User: The target is an RES domain-containing protein from Cyclonatronum: MLVYRATSGPYAKDLSGTGAKLAGGRWNSRGIPALYTSESRALCQLAVLVRIDLRRMPGDLVLLSIQVPDHIPVRTITLRELSTGWDASPPDSFTRDLGDELLRDRECCVFRVPSSVVPDEHNYVFNPASKHFHDIKIVDERPLGLDRFFF

The starting minibinder is: HILSRREIRALVREILRLLAGDDVDPAKVREARRIIRRLRDSFQRGGRNHAVNLLTQIEEAIDEGDFEFARKVLRVILLIYSGNPKILRALR

The two are predicted to dock like this:
Amino acid sequence: MLVYRATSGPYAKDLSGTGAKLAGGRWNSRGIPALYTSESRALCQLAVLVRIDLRRMPGDLVLLSIQVPDHIPVRTITLRELSTGWDASPPDSFTRDLGDELLRDRECCVFRVPSSVVPDEHNYVFNPASKHFHDIKIVDERPLGLDRFFF
Amino acid sequence: HILSRREIRALVREILRLLAGDDVDPAKVREARRIIRRLRDSFQRGGRNHAVNLLTQIEEAIDEGDFEFARKVLRVILLIYSGNPKILRALR
């Protein structure tokens, strides 16, 4: 299975989840490492586009393709399991607390969540502390290409 | 009123029609802003703050007379609400 991640070029090979650990995210508190990926290239690109000032786009963003071996189980979180307002911006405590529980479980390598940007599509959040995490591999790196796609 | 995905697409297409070209009639700009307020109200009630951020950038572009940029950002909203996420792959 392939998943996709937008990140800065200098940090492209860093799969430690340190960025999310330092900043927190929708599915993790500060202090808990997590690696955020998207199910498609386009979803990954849209997730960047909705967060930034489109007139001040960074020039050093890359798009990674990451291979997830088939033996890695995927825990799916459905919209039914989520409270109304789960997709708030900025994120609230409900999704953060749920993600923290999964990310503290060394048996949970990855969980599939609805995208707050395109709810019919999904993101995959990886647990860098899990026992299977070392089996994922970056298999492609290219410029994110947002200027070609939207400008 | 929280707008459906179909209603959002229709309203965004109407804004694109009103803002067509580089020399846009002020009456068309006023109508486009009314539609944008409807979209903003719906997105705010629905907790769709990423979409609200895009509308803010559209309004700023309209304020500056940059209708080409406004139209580009409107097309991003259409992609988000297309009803067919796999169309996004065709944009490569």

Where do they meet?

Reply: Binder helices 3 and 4 cover a hydrophobic patch formed by target Leu46, Val50, Leu54 and Phe150, with polar contacts to target Arg55, Asp87 and Ser89. Every structure and effect here is computed rather than measured.

User: Does changing binder Gln57 to Asp and Lys86 to Asp reduce affinity?

Reply: Yes, predicted affinity falls. Gln57, in helix 3, hydrogen-bonds to the backbone of target Ile52 and Leu54, while Lys86, in helix 5, has no lasting contact. The mutant cannot be placed reliably. Asp may be too short and lacks Gln's hydrogen-bond donor, though either edit could be responsible.

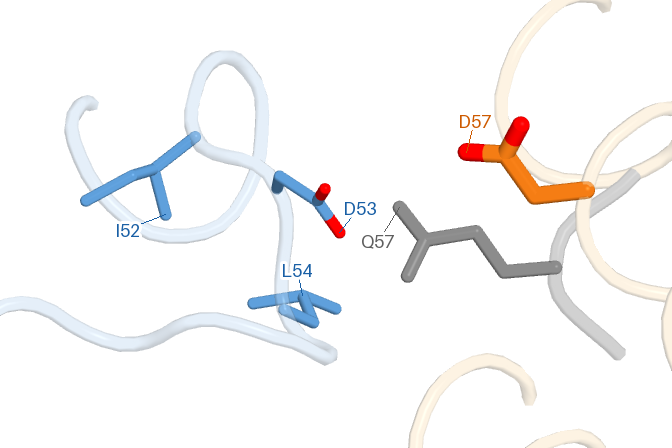
Gln57 to Asp beside target Ile52, Asp53 and Leu54, with the old side chain gray, the new orange and target residues blue. Here and below, any dashes link polar atoms that lie close in one sampled model; some don't hold up in repeat predictions, and the text doesn't count them.

User: Is Asn49 to Thr with Leu88 to Met an upgrade?

Reply: No, a predicted downgrade. Asn49, in helix 3, hydrogen-bonds to target Ser89's backbone, and Leu88, in helix 5, grazes target Ala42 and Glu121. The mutant's placement is uncertain, leaving the cause open.

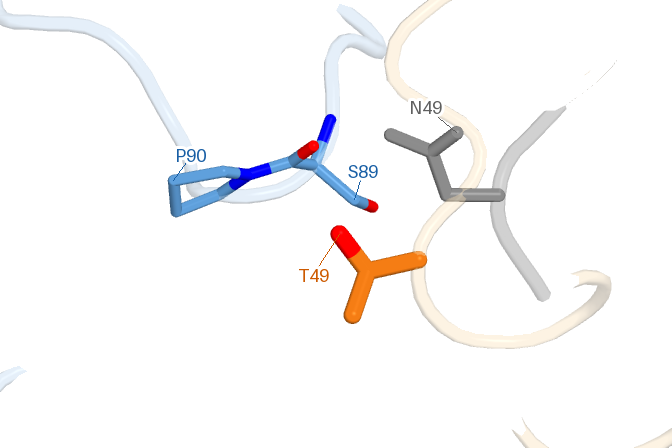
Asn49 to Thr beside target Ser89 and Pro90.

User: Judge Arg48 to Glu with Gln57 to Arg: does binding drop?

Reply: Yes, predicted binding drops, and no dependable pose emerges. Loop residue Arg48 forms a salt bridge with target Asp87, which Glu could repel. Arg57 may also fit poorly where Gln meets the target's backbone.

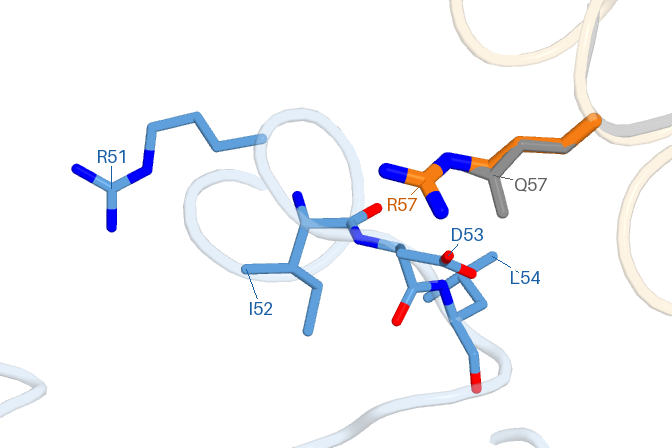
Gln57 to Arg, overlaid on the earlier pose, near target Arg51 through Leu54.

User: Is Gly47 to Arg, His50 to Glu and Lys72 to Leu likely to gain or lose affinity?

Reply: It is predicted to gain, becoming the best design so far. In the loop, Gly47 only brushes the target; Arg47 rests against target Ala88, hydrogen-bonds to the Ser89 and Pro90 backbone and pairs with Asp92. Position 50 in helix 3 still meets target Val50, and position 72 in helix 4 still meets target Phe150, which Leu plausibly suits better. No single edit can be credited.

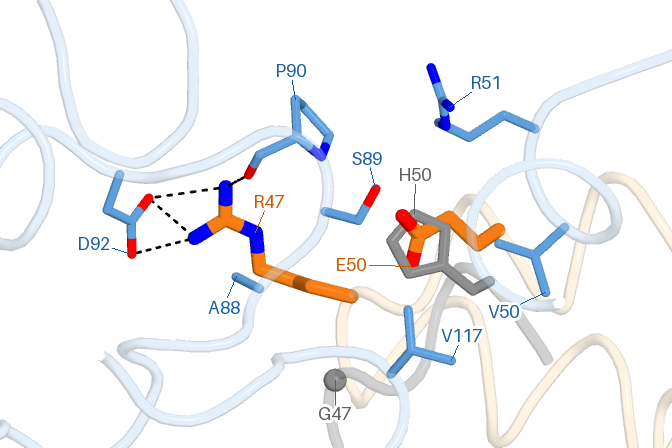
His50 to Glu and Gly47 to Arg near target Val50, Ala88, Ser89 and Asp92.

User: Building on that, do Glu68 to Arg, Val76 to Ile and Pro85 to Ala reduce affinity?

Reply: No, they raise predicted affinity and are kept. Ala85, in helix 5, gains a contact with target Glu121. In helix 4, neither residue at 68 holds a contact, and Ile76 trades Val's packing against target Leu49 for glancing contacts with Leu46, Leu49, Leu54 and Phe150. That only partly explains the gain.

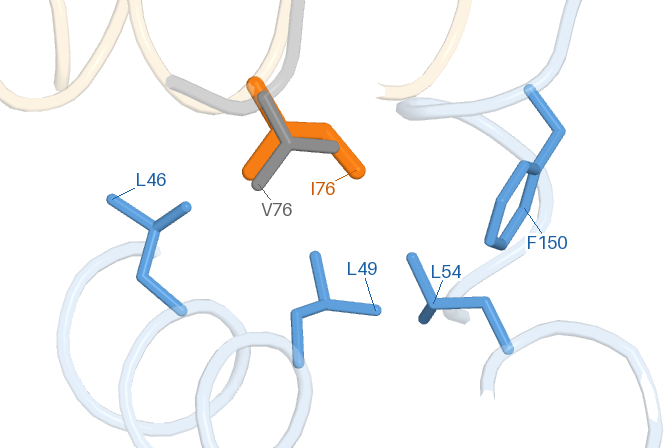
Val76 to Ile among target Leu46, Leu49, Leu54 and Phe150.

User: Is Phe69 to Leu with Ile80 to Ala an upgrade?

Reply: Yes, a predicted upgrade, and both helix 4 edits stay. Leu69 retains Phe's contacts with target Leu54 and Arg55. Ala80 largely gives up target Leu46, but binder Ile76 now settles against target Leu49 and Val50. Smaller side chains may let the helix seat better.

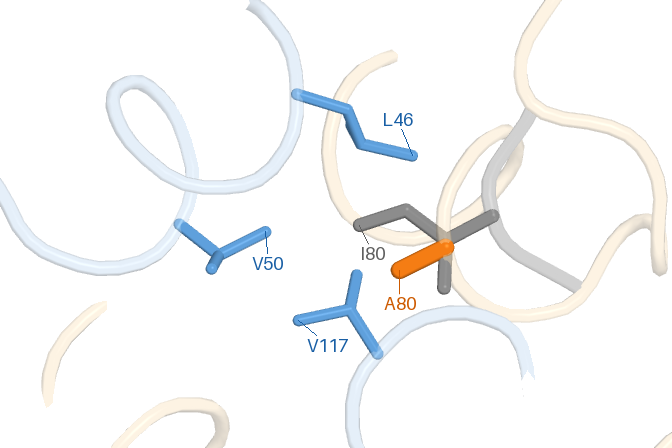
Ile80 to Ala near target Leu46, Val50 and Val117.

User: Judge Arg47 to Glu, Glu50 to Arg and Val73 to Lys: does binding drop?

Reply: Yes, predicted binding drops sharply, with no reliable pose. In the best design so far, Arg47 pairs with target Asp92 and Glu50 with target Arg51, so both reversals could cause repulsion. Lys73 also brings a charge to helix 4 near target Leu54.

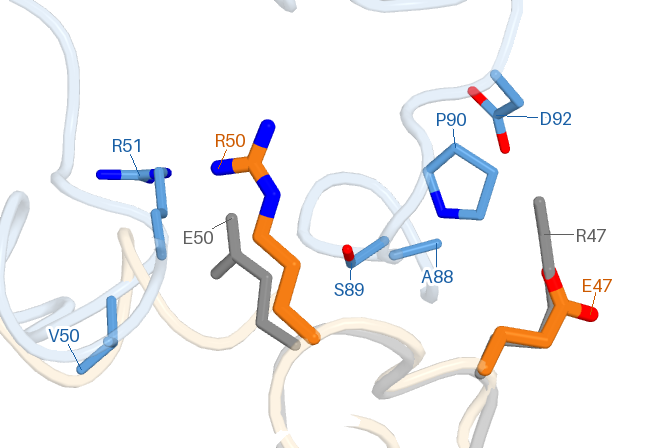
Glu50 to Arg and Arg47 to Glu, overlaid on the earlier pose, near target Arg51, Ser89 and Asp92.

User: Assess Asp41 to Ala with Arg89 to Phe: gain or loss?

Reply: An expected gain in affinity, and both carry forward. Position 41, in helix 2, makes no stable contact either way. In helix 5, Phe89 lies against target Ala42 and Gln45, where Arg had no hold, and binder Arg75 picks up target Phe149. The added packing may explain it, though Phe89 is not tested alone.

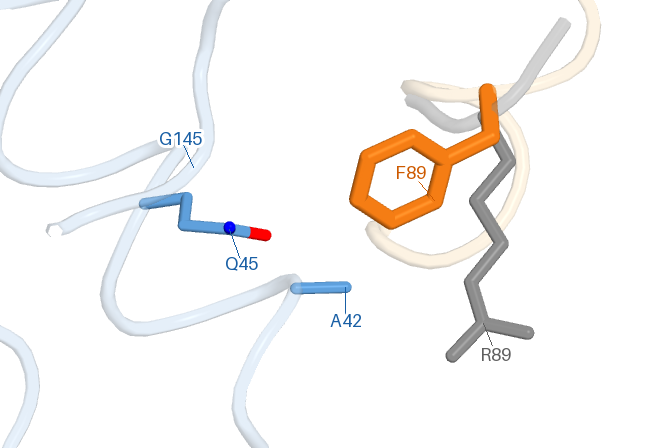
Arg89 to Phe near target Ala42, Gln45 and Gly145.

User: Does Leu79 to Ala reduce affinity?

Reply: No, it raises modelled affinity and is kept. This helix 4 position still touches target Leu46, and binder Leu88 now reaches that residue too, leaving target Gln45. Trimming one side chain apparently makes room for another.

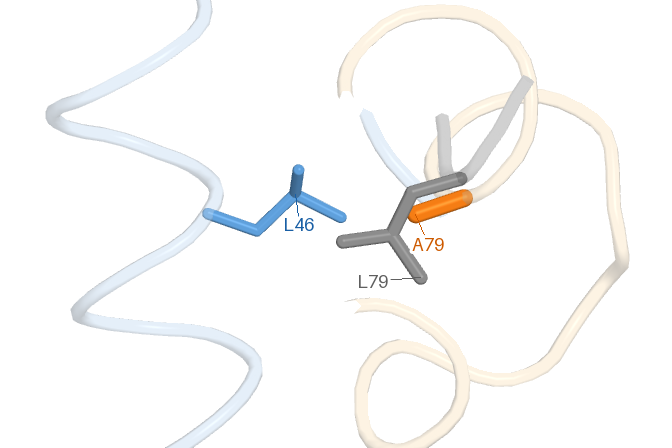
Leu79 to Ala beside target Leu46.

User: Is Arg47 to Gly with Gln57 to Arg an upgrade?

Reply: No, a large predicted downgrade, without a trustworthy pose. It removes the side chains that meet target Ala88 and hydrogen-bond to target Ile52 and Leu54. All three mutants replacing Gln57 fare worse, suggesting its amide matters, although each carries a second edit.

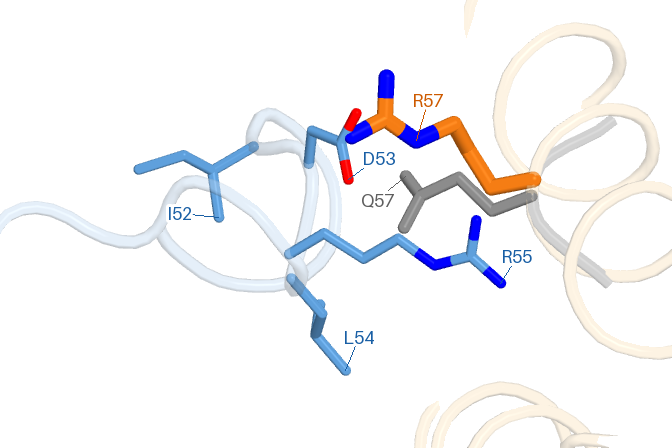
Gln57 to Arg, overlaid on the earlier pose, near target Ile52 through Arg55.

User: Judge Arg47 to Gly, Arg68 to Glu and Ile76 to Val: does binding drop?

Reply: Yes, computed binding drops. Gly47 keeps the backbone hydrogen bond with target Ser89 but loses Ala88. Glu68 lacks the hydrogen bond Arg68 by now makes to target Phe150's backbone. Val76 holds target Leu49 and Val50 but releases Leu54 and Phe149.

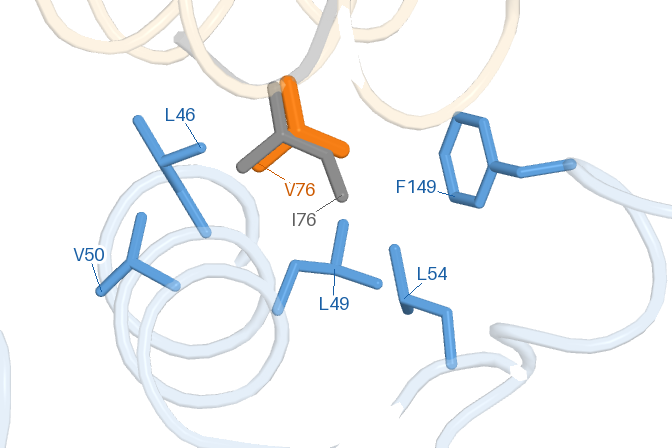
Ile76 to Val among target Leu49, Val50, Leu54 and Phe149.

User: Assess Ile76 to Val alone: gain or loss?

Reply: Likely neither; predicted affinity holds, and Ile stays. Val again loses target Leu54 and Phe149, so those contacts seem dispensable. The previous drop therefore probably involves binder position 47, 68 or both.

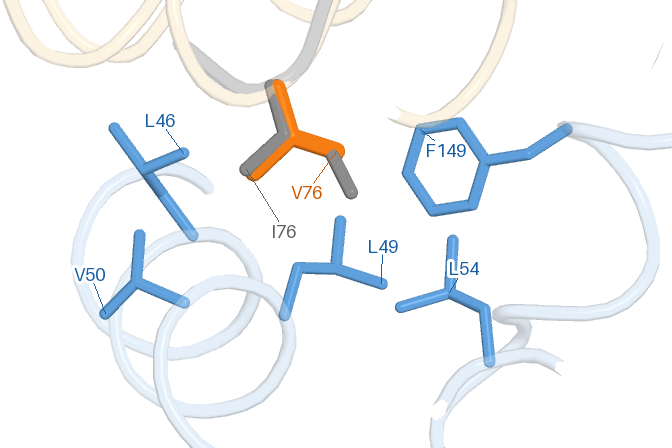
Ile76 to Val near target Leu46, Leu49, Val50, Leu54 and Phe149.

User: Does Ala79 to Glu reduce affinity?

Reply: Yes, predicted affinity falls steeply. Ala79 sits against target Leu46, whereas Glu meets target Ala42. The binder shifts and loses its backbone hydrogen bonds to target Ser89, probably because burying a carboxylate against leucine is costly.

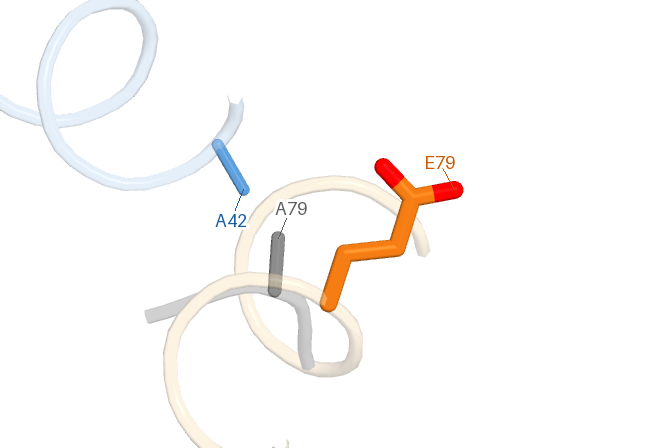
Ala79 to Glu near target Ala42, with the old binder overlaid on the new pose.

User: Is Leu54 to Met, Ala61 to Ser and Ala85 to Asp an upgrade?

Reply: No, a major predicted downgrade. In helix 3, binder position 54 still touches target Val50, and 61 remains unengaged. Ala85 nestles against target Ala42 and Leu43, its backbone hydrogen-bonding to target Glu121, and Asp loses all of this. That makes Asp85 the likeliest cause, though it is not isolated.

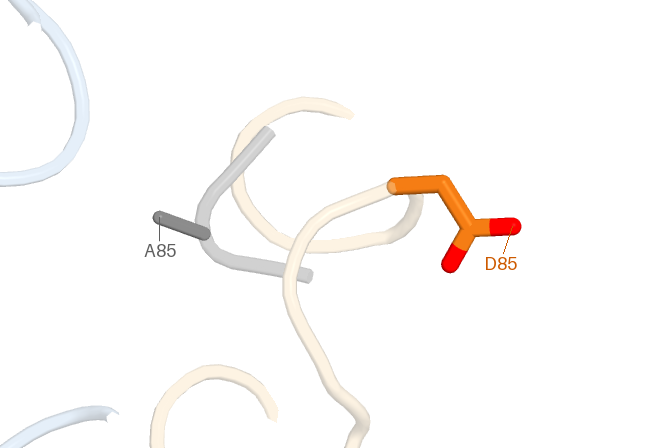
Ala85 to Asp, with the old binder overlaid on the new pose.

User: Judge Ile76 to Arg: does binding drop?

Reply: Yes, predicted binding plunges, and the mutant has no convincing placement. Ile76 lies among target Leu49, Val50, Leu54 and Phe149. This greasy patch accepts Val but presumably cannot accommodate a long, charged side chain.

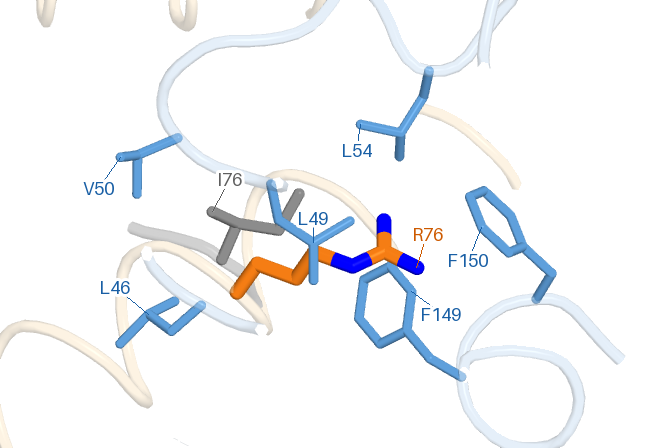
Ile76 to Arg, overlaid on the earlier pose, among target Leu49, Val50, Leu54 and Phe149.

User: Assess Glu50 to Leu with Phe89 to Trp: gain or loss?

Reply: Likely neither; expected affinity is about level, so neither is adopted. Leu50 stays against target Arg51 and Ser89 but forfeits the salt bridge. Trp89 adds a hydrogen bond to target Gln45 and reaches Leu146, Arg148 and Phe149. The effects may cancel, or both may be small.

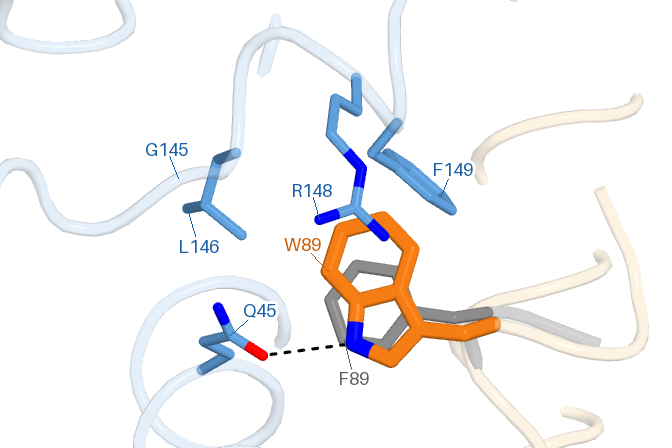
Phe89 to Trp near target Gln45, Leu146, Arg148 and Phe149.

User: Does Ile76 to Val with Leu88 to Gly reduce affinity?

Reply: Yes, it reduces predicted affinity. Gly88 loses Leu's packing against target Leu46, Leu49 and Phe149, and may loosen helix 5. Val76 sheds the same contacts as when it is tolerated alone, which points to Gly88.

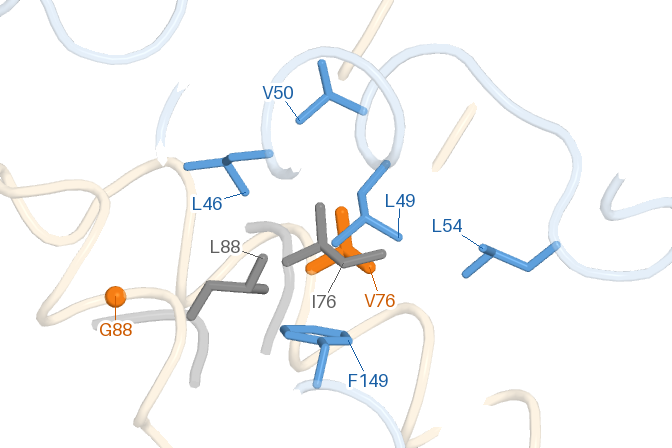
Ile76 to Val and Leu88 to Gly near target Leu46, Leu49, Val50 and Phe149.

User: Which design is best overall?

Reply: The one completed by Leu79 to Ala, predicted to bind far better than the start. It also carries Ala41, Arg47, Glu50, Arg68, Leu69, Leu72, Ile76, Ala80, Ala85 and Phe89.

Its sequence is: HILSRREIRALVREILRLLAGDDVDPAKVREARRIIRRLRASFQRGRRNEAVNLLTQIEEAIDEGDFRLARLVLRIILAAYSGNAKILFALR

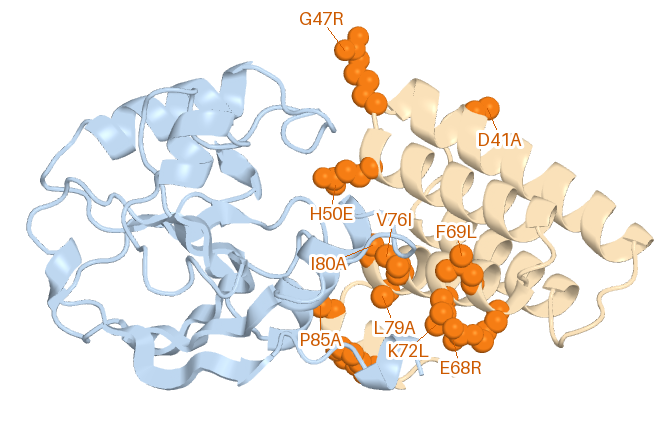
The final complex, target pale blue and binder pale orange, with side chains that differ from the start as orange spheres.

User: What does this target want from a binder?

Reply: The predictions favor a hydrophobic face over target Leu46, Leu49, Val50, Leu54, Phe149 and Phe150: Ile or Val at binder position 76, and Leu at 54, 69, 72 and 88. Small Ala suits 79 and, on less direct evidence, 80 and 85, while an aromatic at 89 covers target Gln45.

Around that face, they favor Gln57 against the target's backbone, Arg47 and Asn49 along target Ser89, and Arg68 near target Phe150. Binder Arg48, Glu50 and Glu64 complement target Asp87, Arg51 and Arg55 respectively, although the Glu50 salt bridge may be dispensable.

They disfavor Arg at 76 and Glu at 79. Combined edits also argue against Asp at 85, Gly at 88, replacing Gln57, and reversing the charges at 47, 48 and 50.